# Editing a nanobody against bacterial holo-[acyl-carrier-protein] synthase

Target sequence: MIFGVGIDLVEIGRIETILKKWEEKFLCRIYSAEEIRYCNQRARPAVHFAARFAVKEAFLKAIGLGMGGGVRFRDIETIHDERGKPVLKLAGGASSFLEAHEIRAVHLTISHTNAHATAIVILER

Starting nanobody: QLQLVESGGGLVQAGGSMRLSCAASRNTFNYIMGWHRQAPGKQRELVAKIGVFRTDYADSVKGRFTISRDNTKNTVYLQMNSLKVEDTAVYYCAAKELLGGQPYWGQGTQVTVSS

Here is the predicted structure of the unmutated complex.
């Protein structure tokens, strides 16, 4: 049974502007060490930062915006499975939310163009 | 453990140029890399720092110094032009983790600018 669905669309240029202005201050608040390492190794790091930002926003929309208190962006980490597929790793308040609502599965997909990144998150009970 | 090794220091005449190099023992994608300097009797001060998206310079070196990095060689450079006697100091390479912690430091390299 679908508990929630979230989608987010992020302008890559906006993320790049923030990174050029704030860099480490923005990164430290939003991303995990592993997310930063992965993104900085890519040819266009801002694309991948924007995608992960979209994932975090999509997750928060999937749980309900009013229920996002106590869930930090760094708690919602994008990693890759053995096949290289992006998947969510959840910690802290995000993990507690899933346990409290008996969420059994979390689905993620990501796509981007030259200008935008998008993510869909689906939560199943 | 991240290790940093500076090279390229020495004696240079005022108005001259010098390039410092800092070799890191592994990739530094999770670090802001930088150069600091300490003149005799003074506190260590930031000279320049470089991330993936921005660079920053101390006001005293803007327009004269350029920081750059080559991630394929895990190396950071400081190009110093129009050197002044006031630039005389021990120059230290630094790596500061993006998620906190204390910076890693190199051993330092002496730069001496003679009039």
């Amino acid at each position: 049974m679908i508990f929630g669905v979230g989608i987010d669309l992020v302008e890559i240029g906006r993320i790049e502007t923030i990174l050029k202005k704030w860099e480490e201050k923005f990164l430290c608040r939003i991303y995990s060490a592993e997310e930063i390492r992965y993104c900085n190794q890519r040819a266009r790091p801002a694309v991948h930062f924007a995608a992960r930002f979209a994932v975090k926003e999509a997750f928060l929309k999937a749980i309900g915006l009013g229920m996002g208190g106590g869930v930090r962006f760094r708690d919602i980490e994008t990693i890759h499975d053995e096949r290289g597929k992006p998947v969510l790793k959840l910690a802290g308040g995000a993990s507690s939310f899933l346990e409290a609502h008996e969420i059994r599965a979390v689905h993620l997909t990501i796509s981007h163009t030259n200008a935008h990144a998008t993510a869909i998150v689906i939560l199943e009970r | 453990q991240l290790q940093l090794v500076e090279s390229g220091g020495g004696l240079v005449q005022a108005g001259g140029s010098m390039r410092l190099s800092c070799a890191a023992s592994r990739n530094t994608f999770n670090y802001i890399m930088g150069w600091h300097r300490q003149a005799p009797g003074k506190q260590r001060e930031l000279v320049a720092k470089i991330g993936v998206f921005r660079t920053d310079y101390a006001d005293s070196v803007k327009g004269r110094f350029t920081i750059s990095r080559d991630n394929t060689k895990n190396t950071v450079y400081l190009q110093m032009n129009s050197l002044k006697v006031e630039d005389t100091a021990v120059y230290y390479c630094a790596a500061k983790e993006l998620l906190g912690g204390q910076p890693y430091w190199g051993q330092g390299t002496q730069v001496t600018v003679s009039s």

The site on the target, holo-[acyl-carrier-protein] synthase, is mostly helical. It mixes hydrophobic residues, including Leu19, Leu27, Ile36 and Phe49, with polar and charged ones such as Glu23, Glu24, Arg37 and Asn40. All three of the nanobody's binding loops (CDRs) reach it. Numbering is sequential along each chain and follows no antibody scheme.

None of these nanobodies has been made or assayed, and all structures and binding outcomes are computed. Each step edits the incumbent, the best design so far, and is judged against it.

## Across the three loops

Step 1, F29L in CDR1, brings a predicted gain and becomes the incumbent. Like the phenylalanine, Leu29 rests against target Asn40 and Gln41 and keeps a backbone hydrogen bond to Asn40, so the contacts do not explain the difference.

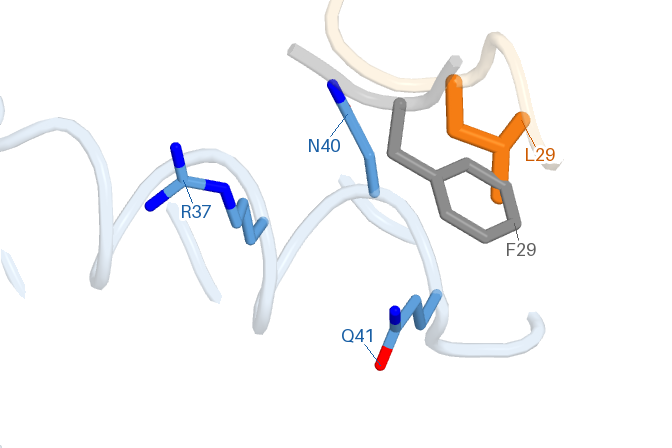
F29L beside target Arg37, Asn40 and Gln41, with the old side chain gray, the new one orange and target residues blue. Only one of the repeated predictions is pictured each time, with dashes for its possible hydrogen bonds; the text counts only contacts that most of the models share.

Step 2 combines V52T/L98I, in CDR2 and CDR3, for a large predicted gain, and both edits are kept. Thr52 preserves valine's branched shape and backbone hydrogen bond to target Glu23, while adding a hydroxyl and a hydrogen bond to Asn40. Ile98 retains leucine's contacts with target Glu24 and Leu27 and also reaches Ile36. Either edit could be responsible.

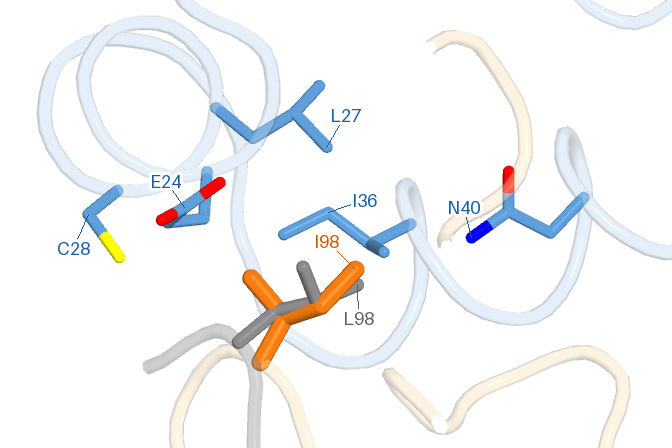
L98I among target Glu24, Leu27, Cys28 and Ile36.

In step 3, L29Q/N30F/R54E/E97Q gives a large predicted loss, and the incumbent stays. The variant cannot be placed reliably. In the incumbent, Leu29 and Asn30 touch target Gln41 and Arg37, Glu97 forms a salt bridge with target Arg37, and Arg54 hydrogen-bonds to the target backbone at Lys20 and Lys21. Losing the bridge or putting an acid beside target Glu23 could hurt, but no edit is isolated.

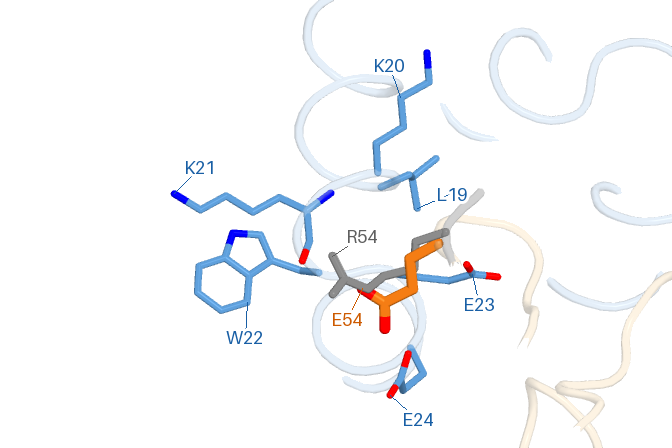
R54E laid onto the earlier pose, near target Lys20, Lys21 and Glu23.

## Around target Ile36 and Arg37

Step 4 tries N30V in CDR1, and a predicted gain makes it the incumbent. Asn30 touches only target Arg37, whereas Val30 also meets Ile36. A small nonpolar side chain plausibly suits this hydrophobic neighbor better than an amide does.

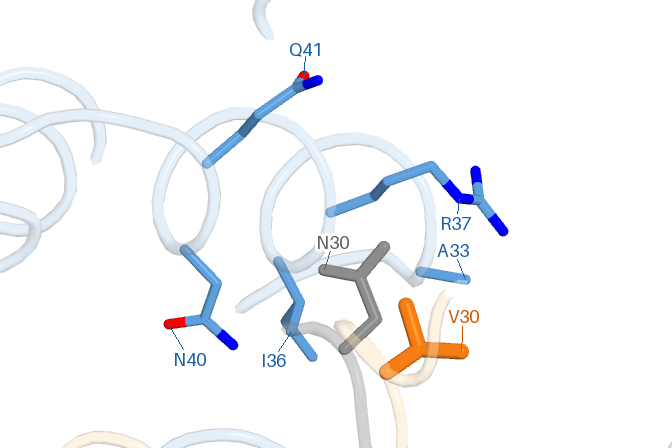
N30V near target Ala33, Ile36 and Arg37.

Step 5 is the reversal I98L, which produces a large predicted loss, so Ile98 remains. Both isomers contact target Glu24, Leu27 and Ile36 here, leaving no missing partner to blame. Isoleucine branches closer to the backbone and may fit this surface more snugly. The result suggests that L98I contributes to the gain in step 2.

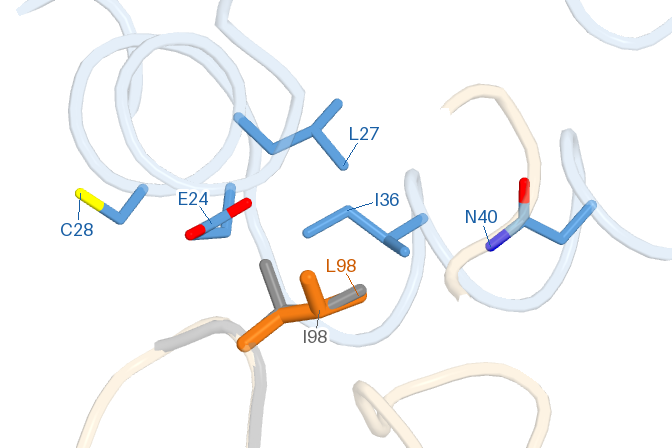
I98L beside target Glu24, Leu27 and Ile36.

With L99V in CDR3, step 6 leaves predicted binding about level and is not adopted. Leu99 lies against target Cys28, Ala33 and Ile36, while the shorter valine only grazes that area. Those contacts apparently add little.

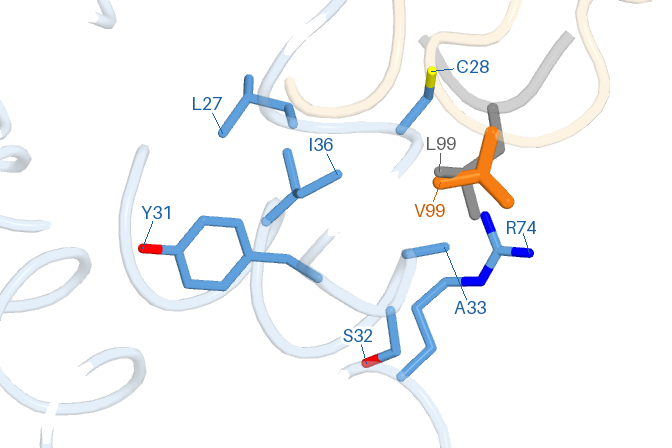
L99V near target Cys28, Ala33 and Ile36.

Step 7, V30A/D56E/L99V/P103T, yields a predicted gain, and all four edits carry forward. Ala30 keeps target Arg37 but gives up Ile36, Val99 retains only target Ala33, and the unedited Ile98 picks up target Cys28. Binder positions 56 and 103 have no lasting contact before or after. The contacts offer no clear explanation, and the credit belongs to the combination.

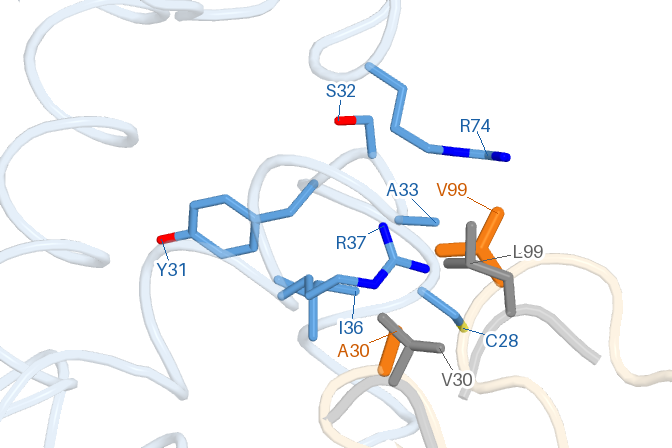
L99V and V30A with target Cys28, Ala33, Ile36 and Arg37.

Step 8 introduces N27E in CDR1, with no appreciable predicted change, and the incumbent holds. Asn27 already touches target Arg37. Glutamate adds a salt bridge to it, and binder Ala30 reaches target Ile36. The new ion pair may only repay the cost of drawing its charges away from water.

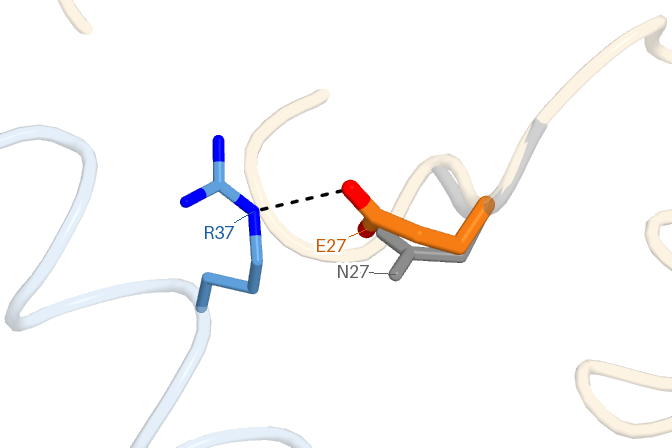
N27E beside target Arg37.

## Around target Glu23

Step 9, I32H in CDR1, results in a predicted loss and is dropped. Ile32 leans on target Glu23 and Glu24, but histidine keeps only Glu24. Glutamates have nonpolar stems beneath their charged tips, which an aliphatic side chain may cover better than a polar ring.

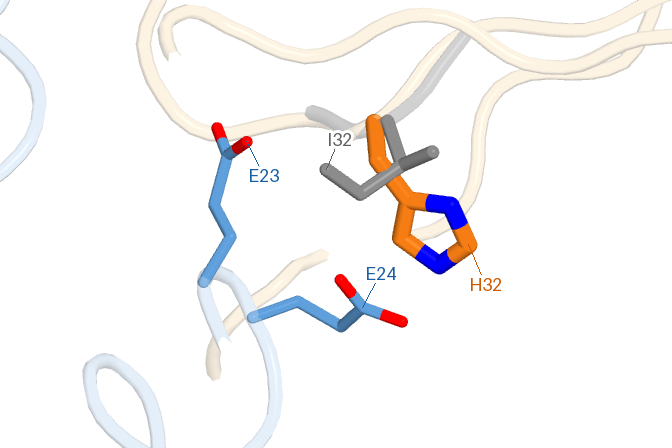
I32H next to target Glu23 and Glu24.

For F53D in CDR2, step 10 returns a large predicted loss, and Phe53 stays. The phenylalanine nestles among target Leu19, Lys20, Glu23, Pro45, Ala46 and Phe49, with a backbone hydrogen bond to Glu23. The aspartate variant finds no dependable binding position, probably because a short, charged side chain cannot fill this largely hydrophobic pocket.

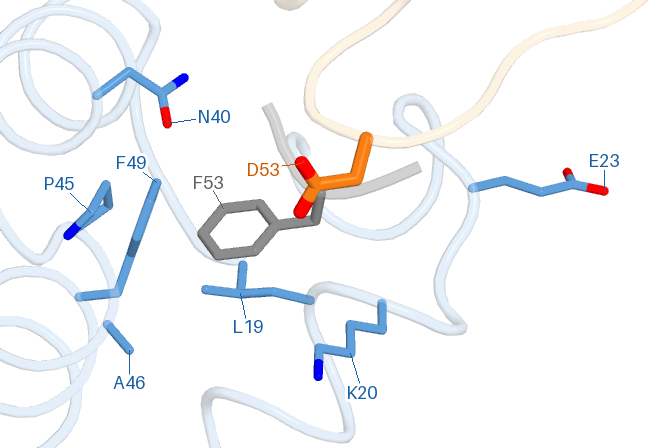
F53D amid target Leu19, Glu23, Pro45, Ala46 and Phe49.

Step 11 pairs A30Q/T52V, a predicted loss that leaves the incumbent in place. Gln30 touches target Arg37 just as alanine does. Val52 keeps the backbone bond to target Glu23 but loses the Asn40 hydrogen bond and the Pro45 contact. Together with step 2, this points toward threonine's hydroxyl, although neither step changes position 52 alone.

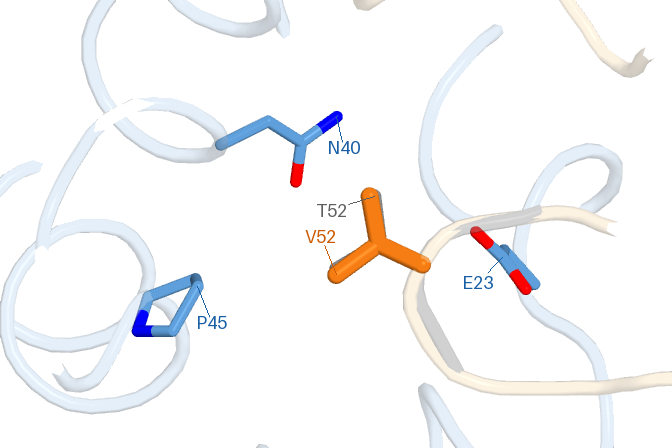
T52V with target Glu23, Asn40 and Pro45.

A30K/F53R, in step 12, causes a large predicted loss and is discarded. No trustworthy complex emerges. Arginine would bring a charge into the pocket that binder Phe53 occupies, and Lys30 would sit by the like-charged target Arg37. Step 10 makes the missing ring a likely cause, though both edits may matter.

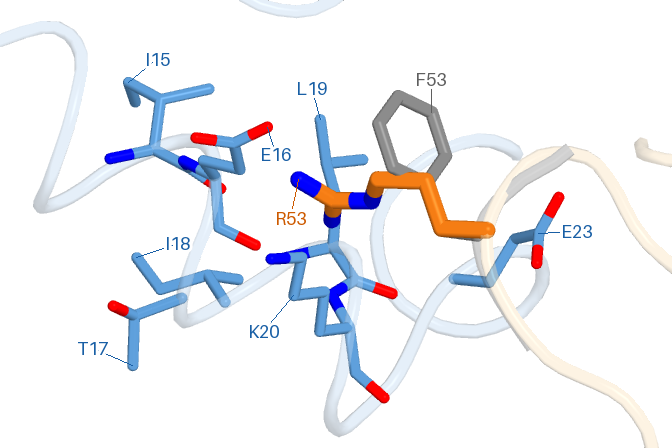
F53R laid onto the earlier pose, near target Leu19, Lys20 and Glu23.

## Along the target helix from Ala33 to Gln41

Step 13 makes the edit V99I, and predicted binding is essentially unchanged, so Val99 stays. Isoleucine extends beyond target Ala33 to Cys28 and Ile36. As in step 6, fuller contact from this position brings no evident benefit.

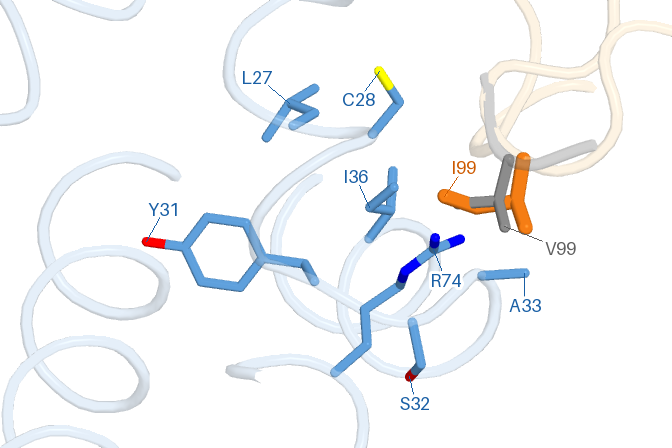
V99I near target Cys28, Ala33 and Ile36.

Step 14 applies L29F/A30L/T52L/V99L and is rejected with a large predicted loss. The variant's placement is too uncertain to read contacts from. Every edit adds bulk where the incumbent meets the target helix carrying Ala33, Arg37 and Asn40, and Leu52 lacks threonine's hydroxyl. Crowding and a lost hydrogen bond are both plausible causes.

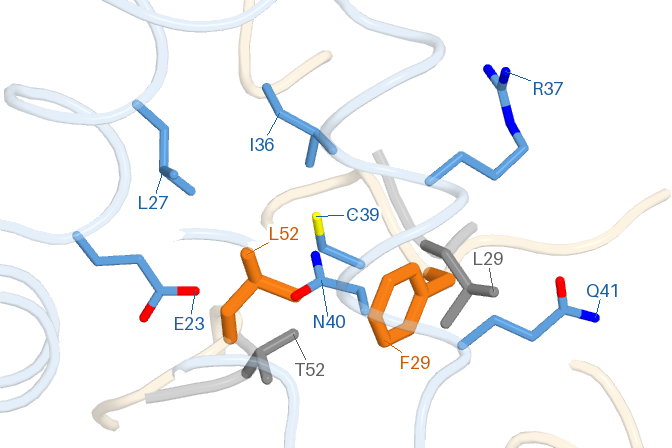
T52L and L29F laid onto the earlier pose, by target Glu23, Arg37, Asn40 and Gln41.

From L29T/A30D/R54Q/V99E, step 15 gets a large predicted loss, and the incumbent stands. The nanobody now docks differently. Thr29 has no stable partner, Asp30 moves to target Arg42 and Ala43, and Gln54 meets target Arg83 instead of the stretch from Lys20 to Glu23. Glu99 forms a salt bridge with target Arg52 and hydrogen bonds to His48 and His80. These new polar contacts apparently fail to replace the original fit.

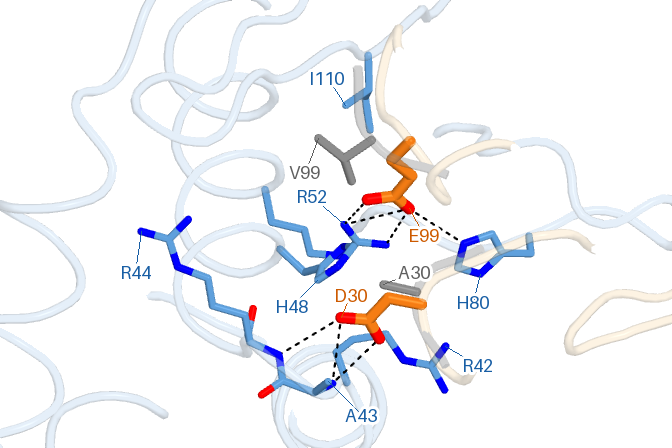
V99E and A30D near target Arg42, Ala43, His48, Arg52 and His80, with the old binder laid onto the new pose.

Step 16, L29F/I98G, shows a large predicted loss and is set aside. Phe29 keeps leucine's contacts. Gly98, having no side chain, gives up target Glu24, Leu27 and Ile36 and merely brushes Cys28. Binder Lys96 gains a salt bridge to target Glu24, while binder Arg54 loses target Trp22. The emptied hydrophobic patch is the likeliest cause, though step 1 suggests that Phe29 also costs something.

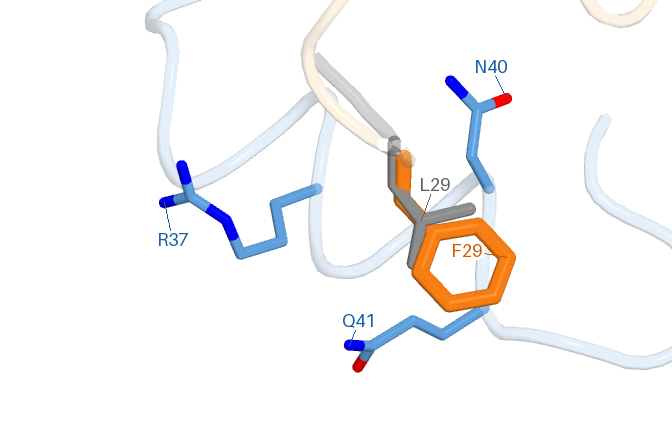
L29F beside target Arg37, Asn40 and Gln41.

In step 17, L29W is about neutral for predicted binding, and Leu29 is retained. Tryptophan likewise touches target Arg37, Asn40 and Gln41 and keeps the backbone hydrogen bond. Since this larger ring is tolerated, size alone cannot explain leucine's advantage over phenylalanine.

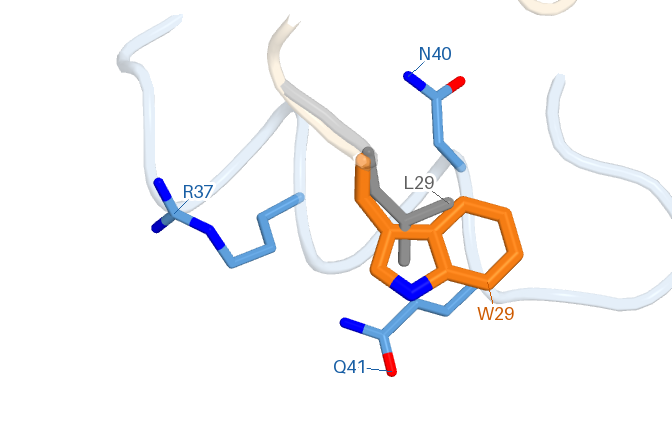
L29W beside target Arg37, Asn40 and Gln41.

## The whole interface

The best design is the incumbent from step 7, carrying F29L/N30A/V52T/D56E/L98I/L99V/P103T. It shows a large predicted gain over the start, and its interface is modelled with confidence.

Final nanobody: QLQLVESGGGLVQAGGSMRLSCAASRNTLAYIMGWHRQAPGKQRELVAKIGTFRTEYADSVKGRFTISRDNTKNTVYLQMNSLKVEDTAVYYCAAKEIVGGQTYWGQGTQVTVSS

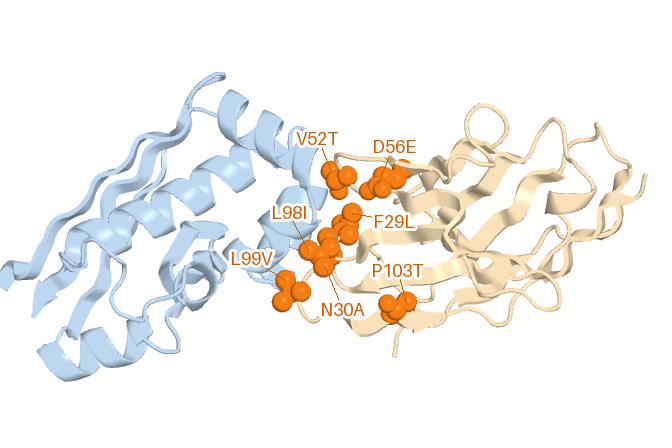
The final complex, with the target pale blue, the binder pale orange and side chains that differ from the start as orange spheres.

The predictions favor a binder anchored by Phe53, in the target pocket around Leu19, Pro45 and Phe49, and by Ile98, against target Leu27 and Ile36, where even leucine is a poor substitute. They prefer isoleucine to histidine at binder position 32 and appear to favor Thr52, which hydrogen-bonds to target Asn40. Binder Arg54 bonds to the target backbone and binder Lys49 pairs with target Glu24, though neither contribution is tested alone.

Elsewhere the binder has more freedom. Small nonpolar residues suit position 30, leucine or tryptophan serves at 29, and valine, leucine or isoleucine serves at 99. An added salt bridge from position 27 offers no clear predicted benefit. The changes to avoid, according to the predictions, are a charge in place of Phe53, the removal or reshaping of Ile98, and several bulky or polar substitutions at once along the contact surface.